Client: The target is a DnaA N-terminal domain-containing protein from Oceanobacillus, possibly just one domain of it: MDVEQLWSEVLERIQQRIQKASYDTWFKNTKAVEMKDNLLIIETANEFQRDWLENRYKEQVEELLYVLTGERLKASFTIGEKMMMTSSTTEAHSQTKYIDVSDLLKKIENLERRVSELEKK

The starting nanobody, numbered sequentially, is: QVQLVESGGGLVQAGGSLRLSCAASGSISSIAFMGWYRQAPGKQRELVAAIMSGGSTNYADSVKGRFTISRDNAKNTVYLQMNSLKPGDTAVYYCNLQGKSSSPEDEYWGQGTQVTVSS

Backbone model:
């Protein structure tokens, strides 16, 4: 199941559980953009939406992902326009002042994974 | 059981102001979100303004600079100050409250209050 289909299944389950106005506000315009290292990346339209989903719905989403896949997947919510990479940053490291949003997000995900591993001890 | 009661709606001329109130009552353990939605005839209900428990606010683009959301935590009441009203703001305004639990049953709606802006 690709990430777009998986997210569509999650959204269908959420739409059945909450009122239409809340679904339209928080979920309708979201999309899954990639899966990496068992982390599903979901784009949101703005910081308010991202923060709300991360703080209130993350556990419910992760529970639905487990129901749908049998795997303990994690979800991360991000802002779509700020996730658009300028494509040149990795190739021009000596001169570039450009912000590499995709690379920052990968570093954050890696740090989160490392913190989680340390907490298991 | 949580009940939400909206008040403050009515008829006002364009350029005027109204202040909506939404009082929450009942067995409320914690409030994570309070907000105002509106629905004009034949349109979908849309978020107008919201405030989270930490004080973070958000507004629809169509009302930014004209509407202000605020709350009184001691009274579990949220307010919407609506200034420079336009005929396009005519709608039923609904209060929405979501509690700390992520359960769908921890979401509440008021009955709505009519706002009519005449030209």
């Amino acid at each position: 199941m690709d990430v777009e289909q998986l997210w569509s299944e999650v959204l269908e389950r959420i739409q059945q559980r909450i009122q239409k106005a809340s679904y339209d506000t928080w979920f309708k315009n979201t999309k899954a953009v990639e899966m990496k290292d068992n982390l599903l990346i979901i784009e949101t339209a703005n910081e308010f939406q991202r923060d709300w989903l991360e703080n209130r719905y993350k556990e419910q989403v992760e529970e639905l992902l487990y129901v749908l896949t049998g795997e303990r997947l994690k979800a991360s919510f991000t802002i779509g326009e700020k996730m658009m990479m300028t494509s040149s940053t990795t190739e021009a490291h000596s001169q570039t002042k450009y912000i590499d949003v995709s690379d920052l997000l990968k570093k954050i995900e890696n740090l989160e994974r490392r913190v989680s591993e340390l907490e298991k001890k | 059981q949580v009940q939400l009661v909206e008040s403050g709606g009515g008829l006002v001329q364009a350029g005027g102001s109204l202040r909506l109130s939404c009082a929450a009552s009942g067995s409320i353990s914690s409030i994570a979100f309070m907000g105002w939605y509106r629905q004009a005839p034949g349109k979908q209900r849309e978020l107008v303004a919201a405030i989270m428990s930490g004080g973070s606010t958000n507004y629809a683009d169509s009302v930014k600079g004209r509407f202000t959301i605020s709350r009184d935590n001691a009274k579990n009441t949220v307010y919407l100050q609506m200034n420079s009203l336009k005929p396009g703001d005519t709608a039923v305004y609904y209060c929405n409250l979501q509690g700390k639990s992520s359960s769908p049953e921890d979401e509440y709606w008021g009955q709505g209050t009519q706002v009519t802006v005449s030209s």

Consultant: All structures and outcomes here are a structural model's predictions, plausible but unconfirmed by measurement.

Client: What does G99→Q do? This CDR3 glycine's backbone hydrogen-bonds to target R56.

Consultant: The variant scores level with the start, which remains the reference. Q99 only grazes target R56, while binder E107 gains a hydrogen bond to target Q19's backbone, perhaps an even trade.

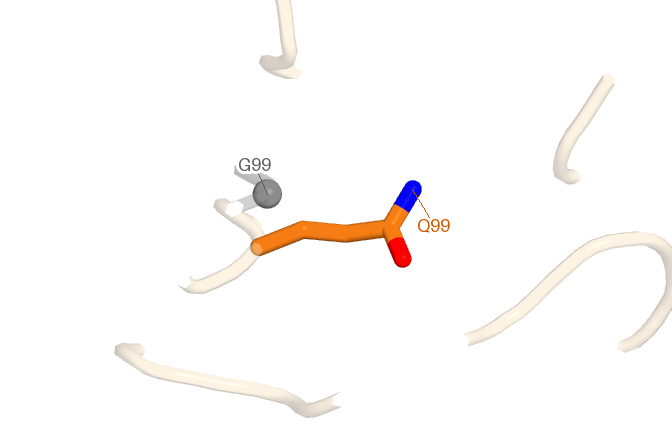
G99→Q, with no target residue near enough to draw; close-ups show old side chains in gray, new ones in orange and target residues in blue. Here and below, any dashes link polar atoms that lie close in one sampled model; the text goes by what most predictions agree on, which may be fewer bonds.

Client: And F33→S + S56→N? In CDR1, F33 rests against target W26 and W52; in CDR2, S56 brushes target F48.

Consultant: That scores far below the reference, and the model cannot place the binder reliably. Removing a ring from between two tryptophans is the likelier cause, though the mutations aren't separated.

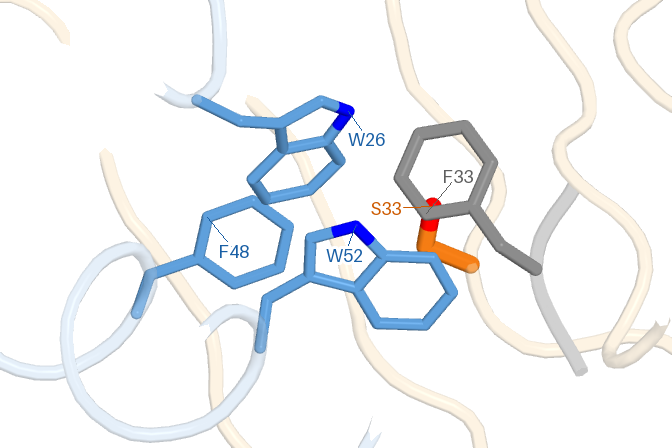
F33→S with target W26, F48 and W52.

Client: What about A32→K + M52→L + Q98→E? All three original residues touch target W52. M52 also meets target F48, and Q98 packs against and hydrogen-bonds to target R56.

Consultant: It scores below the reference, with no dependable pose. Putting two charges beside an aromatic surface may be costly, but that is only an inference.

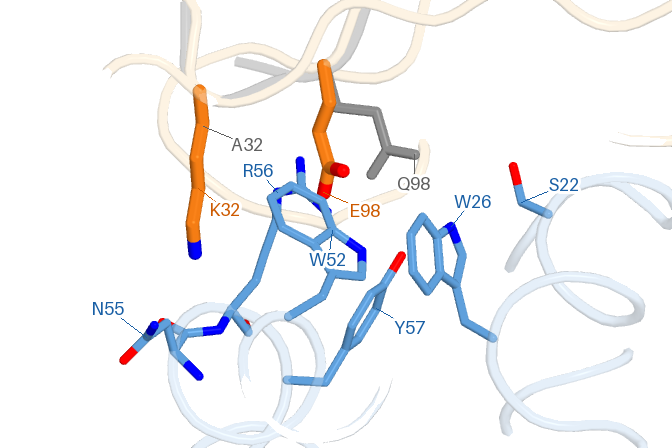
Q98→E and A32→K, overlaid on the earlier pose, near target W26, W52 and R56.

Client: Take M52→L + G54→W, both in CDR2. M52 lies against target F48 and W52, while G54 has no lasting contact.

Consultant: This pair scores above the reference and replaces it. L52 keeps both aromatic partners. W54 lies against target D51, W52 and N55 and hydrogen-bonds to D51, and binder S56 now engages target F48 and D51. The indole plausibly covers unused surface, although leucine may contribute too.

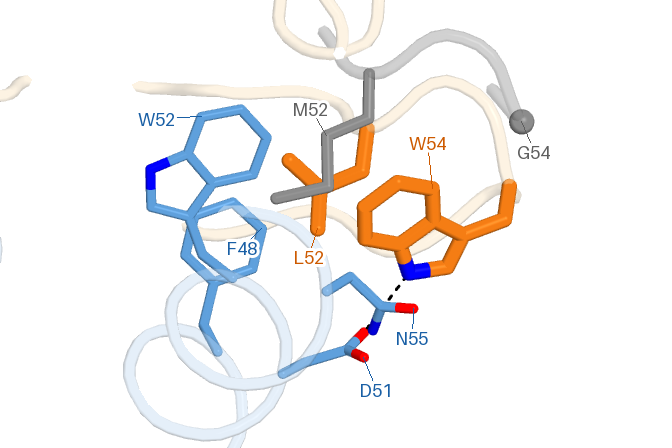
M52→L and G54→W with target F48, D51, W52 and N55.

Client: How does F33→W + N58→Y + D106→E fare? F33 contacts target W26 and W52, N58 contacts target F48, and D106's backbone hydrogen-bonds to target R56.

Consultant: It scores far below the reference. Those contacts persist, W33 adds target F48, and binder E105 forms a salt bridge with target R56. However, binder W54 and S56 lose their hydrogen bonds to target D51. Larger rings around F48 may displace CDR2.

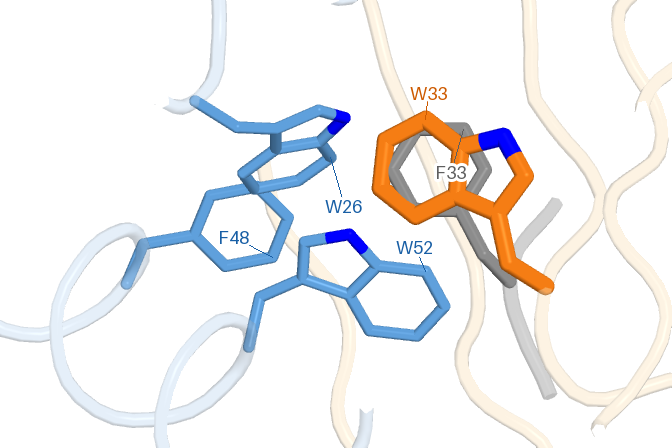
F33→W with target W26, F48 and W52.

Client: And G99→E + D106→Q? Both CDR3 residues hydrogen-bond to target R56 through their backbones.

Consultant: The result scores far below the reference. E99 keeps its bond, but Q106 has no stable contact. Binder Q98 loses its hydrogen bond to target R56, and both CDR2 bonds to target D51 disappear. Reshuffling the loop's charges may unsettle its neighbors.

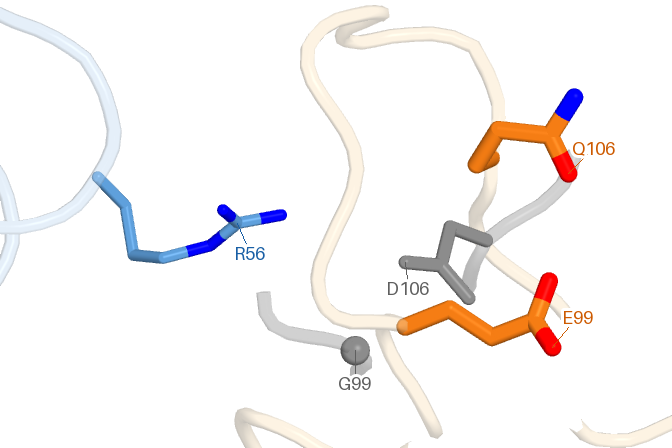
G99→E and D106→Q with target R56.

Client: What of F33→H + S56→K? F33 sits on target W26 and W52; S56 touches target F48 and hydrogen-bonds to target D51.

Consultant: This variant scores far below the reference and has no trustworthy placement. Histidine may be too polar for the tryptophan patch, though lysine could share the blame.

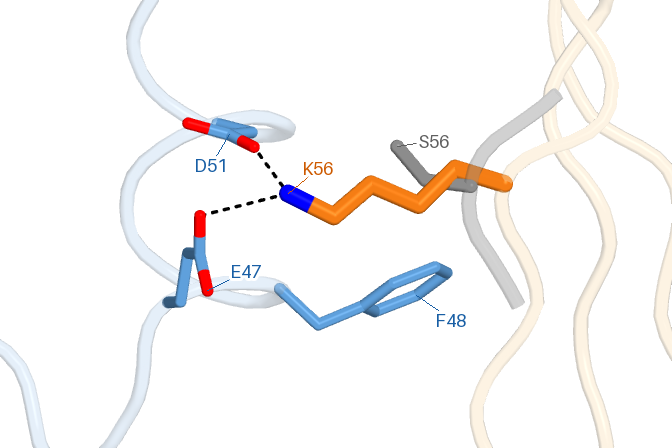
S56→K with target E47, F48 and D51.

Client: Consider S56→R + Q98→F + S102→Q. S56 meets target F48 and D51, and Q98 meets target W52 and R56, hydrogen-bonding to the latter. Binder S102 lies against target R56 and Y57 and hydrogen-bonds to Q60.

Consultant: Scoring above the reference, this becomes the new one, and the pose shifts. Binder R56 rests on target F48 and forms salt bridges with E47 and D51, despite target R50 nearby. F98 packs against target W52 and R56, while Q102 hydrogen-bonds with target N55 and R56. Framework Y37 and L47 reach target W26, though binder W54 loses its bond to target D51. Charge pairing and aromatic packing probably both help, but no mutation is isolated.

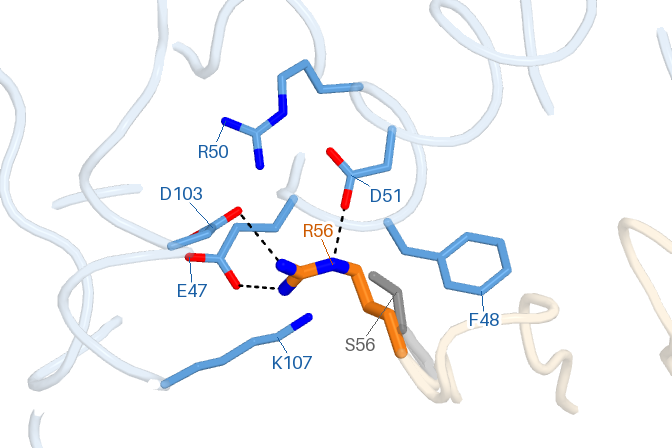
S56→R, with the old binder overlaid on the new pose, near target E47, F48, R50 and D51.

Client: What about F98→L alone? The ring contacts target W52 and R56.

Consultant: Leucine scores far below the reference. It holds target W52 but loses R56, and binder Y37 and L47 come away from target W26. The flat ring probably supports the arginine and the shifted pose in a way a branched chain cannot.

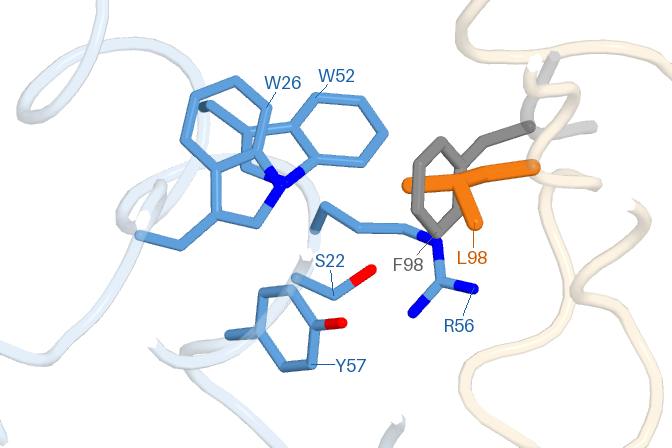
F98→L with target W26, W52, R56 and Y57.

Client: And F33→L + D106→N + E107→N? F33 now touches target W26, F48 and W52. D106 skims target R56, while E107 lies against target Q19 and hydrogen-bonds to S22.

Consultant: Together they score far below the reference. L33 keeps all three partners and N106 still skims target R56, but N107 hardly reaches target S22, and binder F98 leaves target R56. Losing the ring, the two negative charges or the S22 bond could each matter.

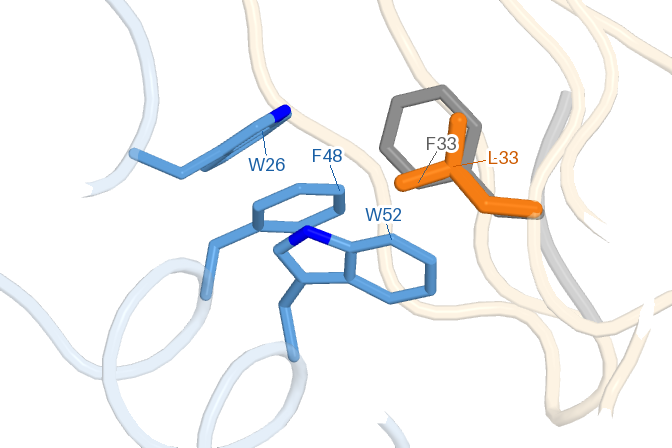
F33→L with target W26, F48 and W52.

Client: What happens with A32→P? This CDR1 alanine touches target W52.

Consultant: Proline scores above the reference and is carried forward. It contacts target E109 instead, on a helix near the C-terminus. Its ring restricts the backbone, which may hold CDR1 in a shape suited to that helix.

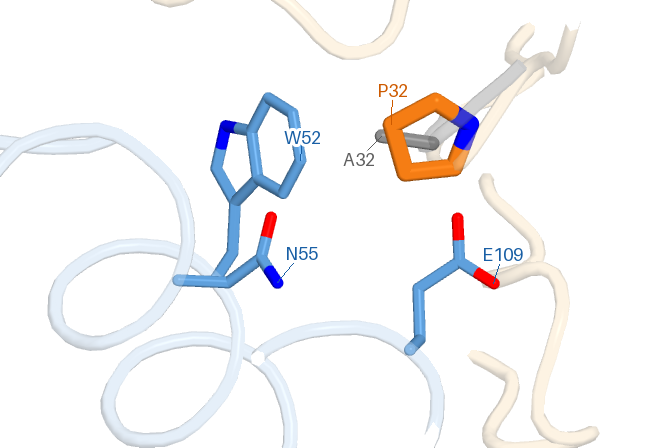
A32→P, with the old binder overlaid on the new pose, near target W52, N55 and E109.

Client: How about W54→Y + N58→I + F98→V? W54 now lies against target N55, S102, L105, K106 and E109. N58 touches target F48, and F98 touches target W52 and R56.

Consultant: That combination scores below the reference. I58 and V98 retain their partners, but Y54 finds no lasting contact. Binder S53 loses a hydrogen bond to target E109, and binder Y37 leaves target T25. Tyrosine may be too small to bridge the helices, though the other mutations cloud that reading.

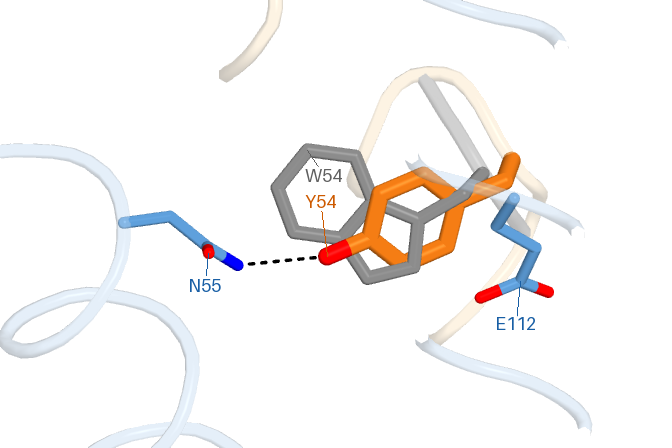
W54→Y, with the old binder overlaid on the new pose, near target N55 and E112.

Client: And P32→K + Q102→S? P32 touches target E109. Q102 hydrogen-bonds with target N55, R56 and Q60 and lies against R113.

Consultant: It scores below the reference. K32 settles on target W52 rather than pairing with E109, and binder S102 bonds only with target R56. Binder S53 and W54 also lose contacts on the E109 helix. Proline's rigidity and glutamine's reach may both be missed.

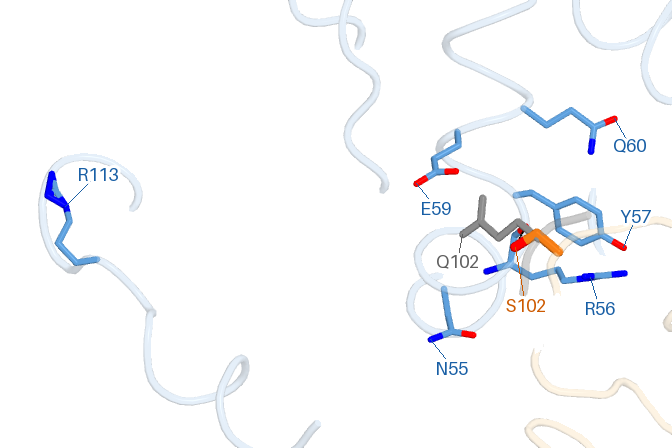
Q102→S with target N55, R56, Q60 and R113.

Client: What does L52→I + K100→R do? L52 rests on target F48 and W52; K100 grazes target R113 and S116.

Consultant: The pair scores below the reference. I52 keeps both partners, while R100 reaches target S116 and K120, bringing positive charges together. Binder R56 also loses a salt bridge with target D100. Repulsion is a plausible cause, as is isoleucine's different branching.

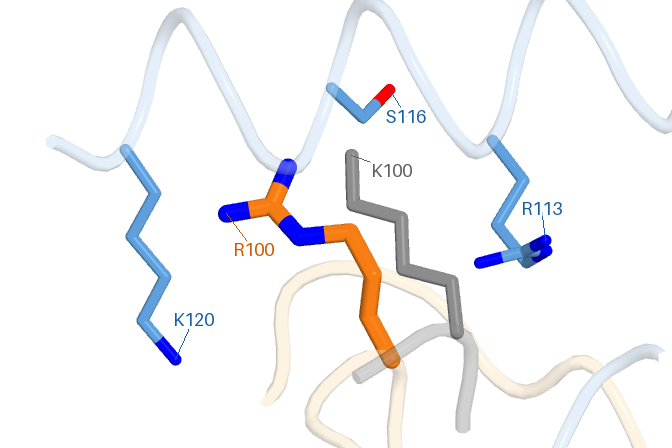
K100→R with target R113, S116 and K120.

Client: What about E107→W? The glutamate touches target Q19 and hydrogen-bonds to S22.

Consultant: Tryptophan scores far below the reference, leaving the pose uncertain. This polar spot probably suits a flexible hydrogen-bond acceptor better than a bulky ring.

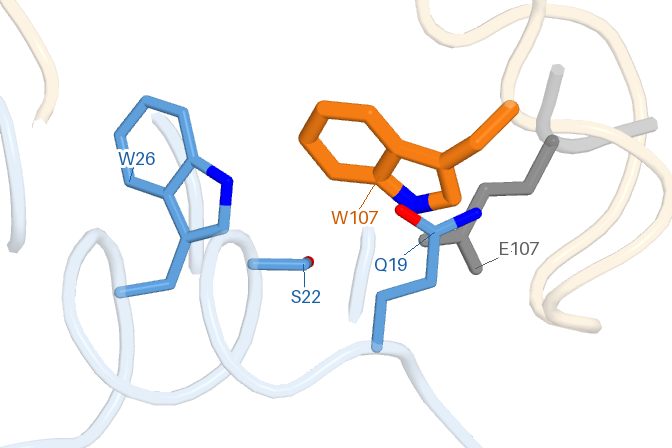
E107→W with target Q19, S22 and W26.

Client: And R56→P + F98→D + K100→Y? Binder R56 lies on target F48 and forms salt bridges with E47, D51, D100 and D103. F98 contacts target W52 and R56, and K100 grazes target R113 and S116.

Consultant: This one scores below the reference. P56 keeps only target F48, and Y100 has no stable partner. D98 gains a salt bridge with target R56, which apparently cannot offset losing the arginine's network and the phenyl ring.

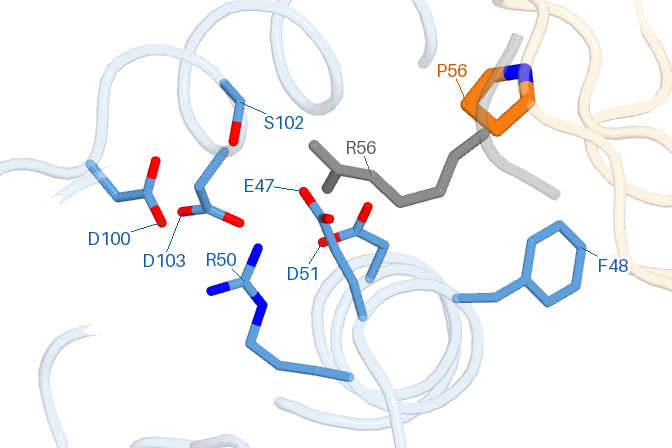
R56→P with target E47, F48, D51, D100 and D103.

Client: Which design comes out best?

Consultant: The one carrying A32→P + M52→L + G54→W + S56→R + Q98→F + S102→Q. It scores far above the start, with a confidently predicted interface: QVQLVESGGGLVQAGGSLRLSCAASGSISSIPFMGWYRQAPGKQRELVAAILSWGRTNYADSVKGRFTISRDNAKNTVYLQMNSLKPGDTAVYYCNLFGKSQSPEDEYWGQGTQVTVSS

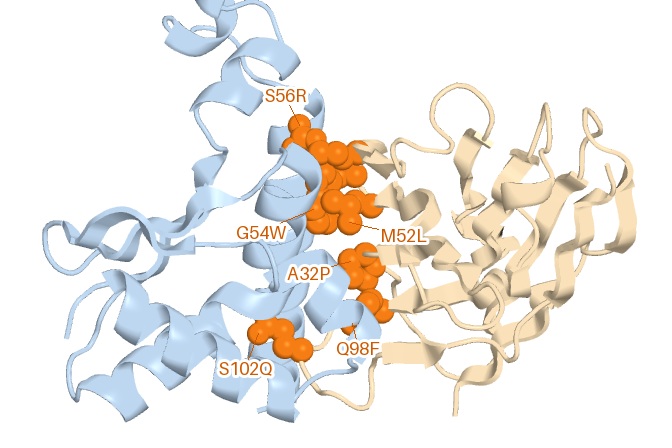
The final complex, with the target pale blue, the binder pale orange and side chains that differ from the start as orange spheres.

Client: So what does this target want from a binder?

Consultant: The predictions favor covering its aromatic W26, F48 and W52 with phenylalanine at binder position 33 and a nonpolar residue such as leucine at 52. They also favor phenylalanine at 98, against target W52 and R56, where leucine alone is very costly.

Around that core, they favor proline at 32 beside target E109, tryptophan at 54 spanning target N55 and the E109 helix, and arginine at 56 facing target E47, D51, D100 and D103. Glutamine at 102 supplies hydrogen bonds around target R56, glutamate at 107 bonds to target S22, and framework Y37, R45, L47 and W109 cover the target's A21 to W26 stretch. The choices at 52, 54, 56 and 102 rest on combined mutations, so they are less certain.

The predictions argue against bulk at 107 and, more tentatively, against replacing F33, putting lysine at 32 or extending positive charge toward target K120. An added salt bridge is not enough if the surrounding contacts suffer.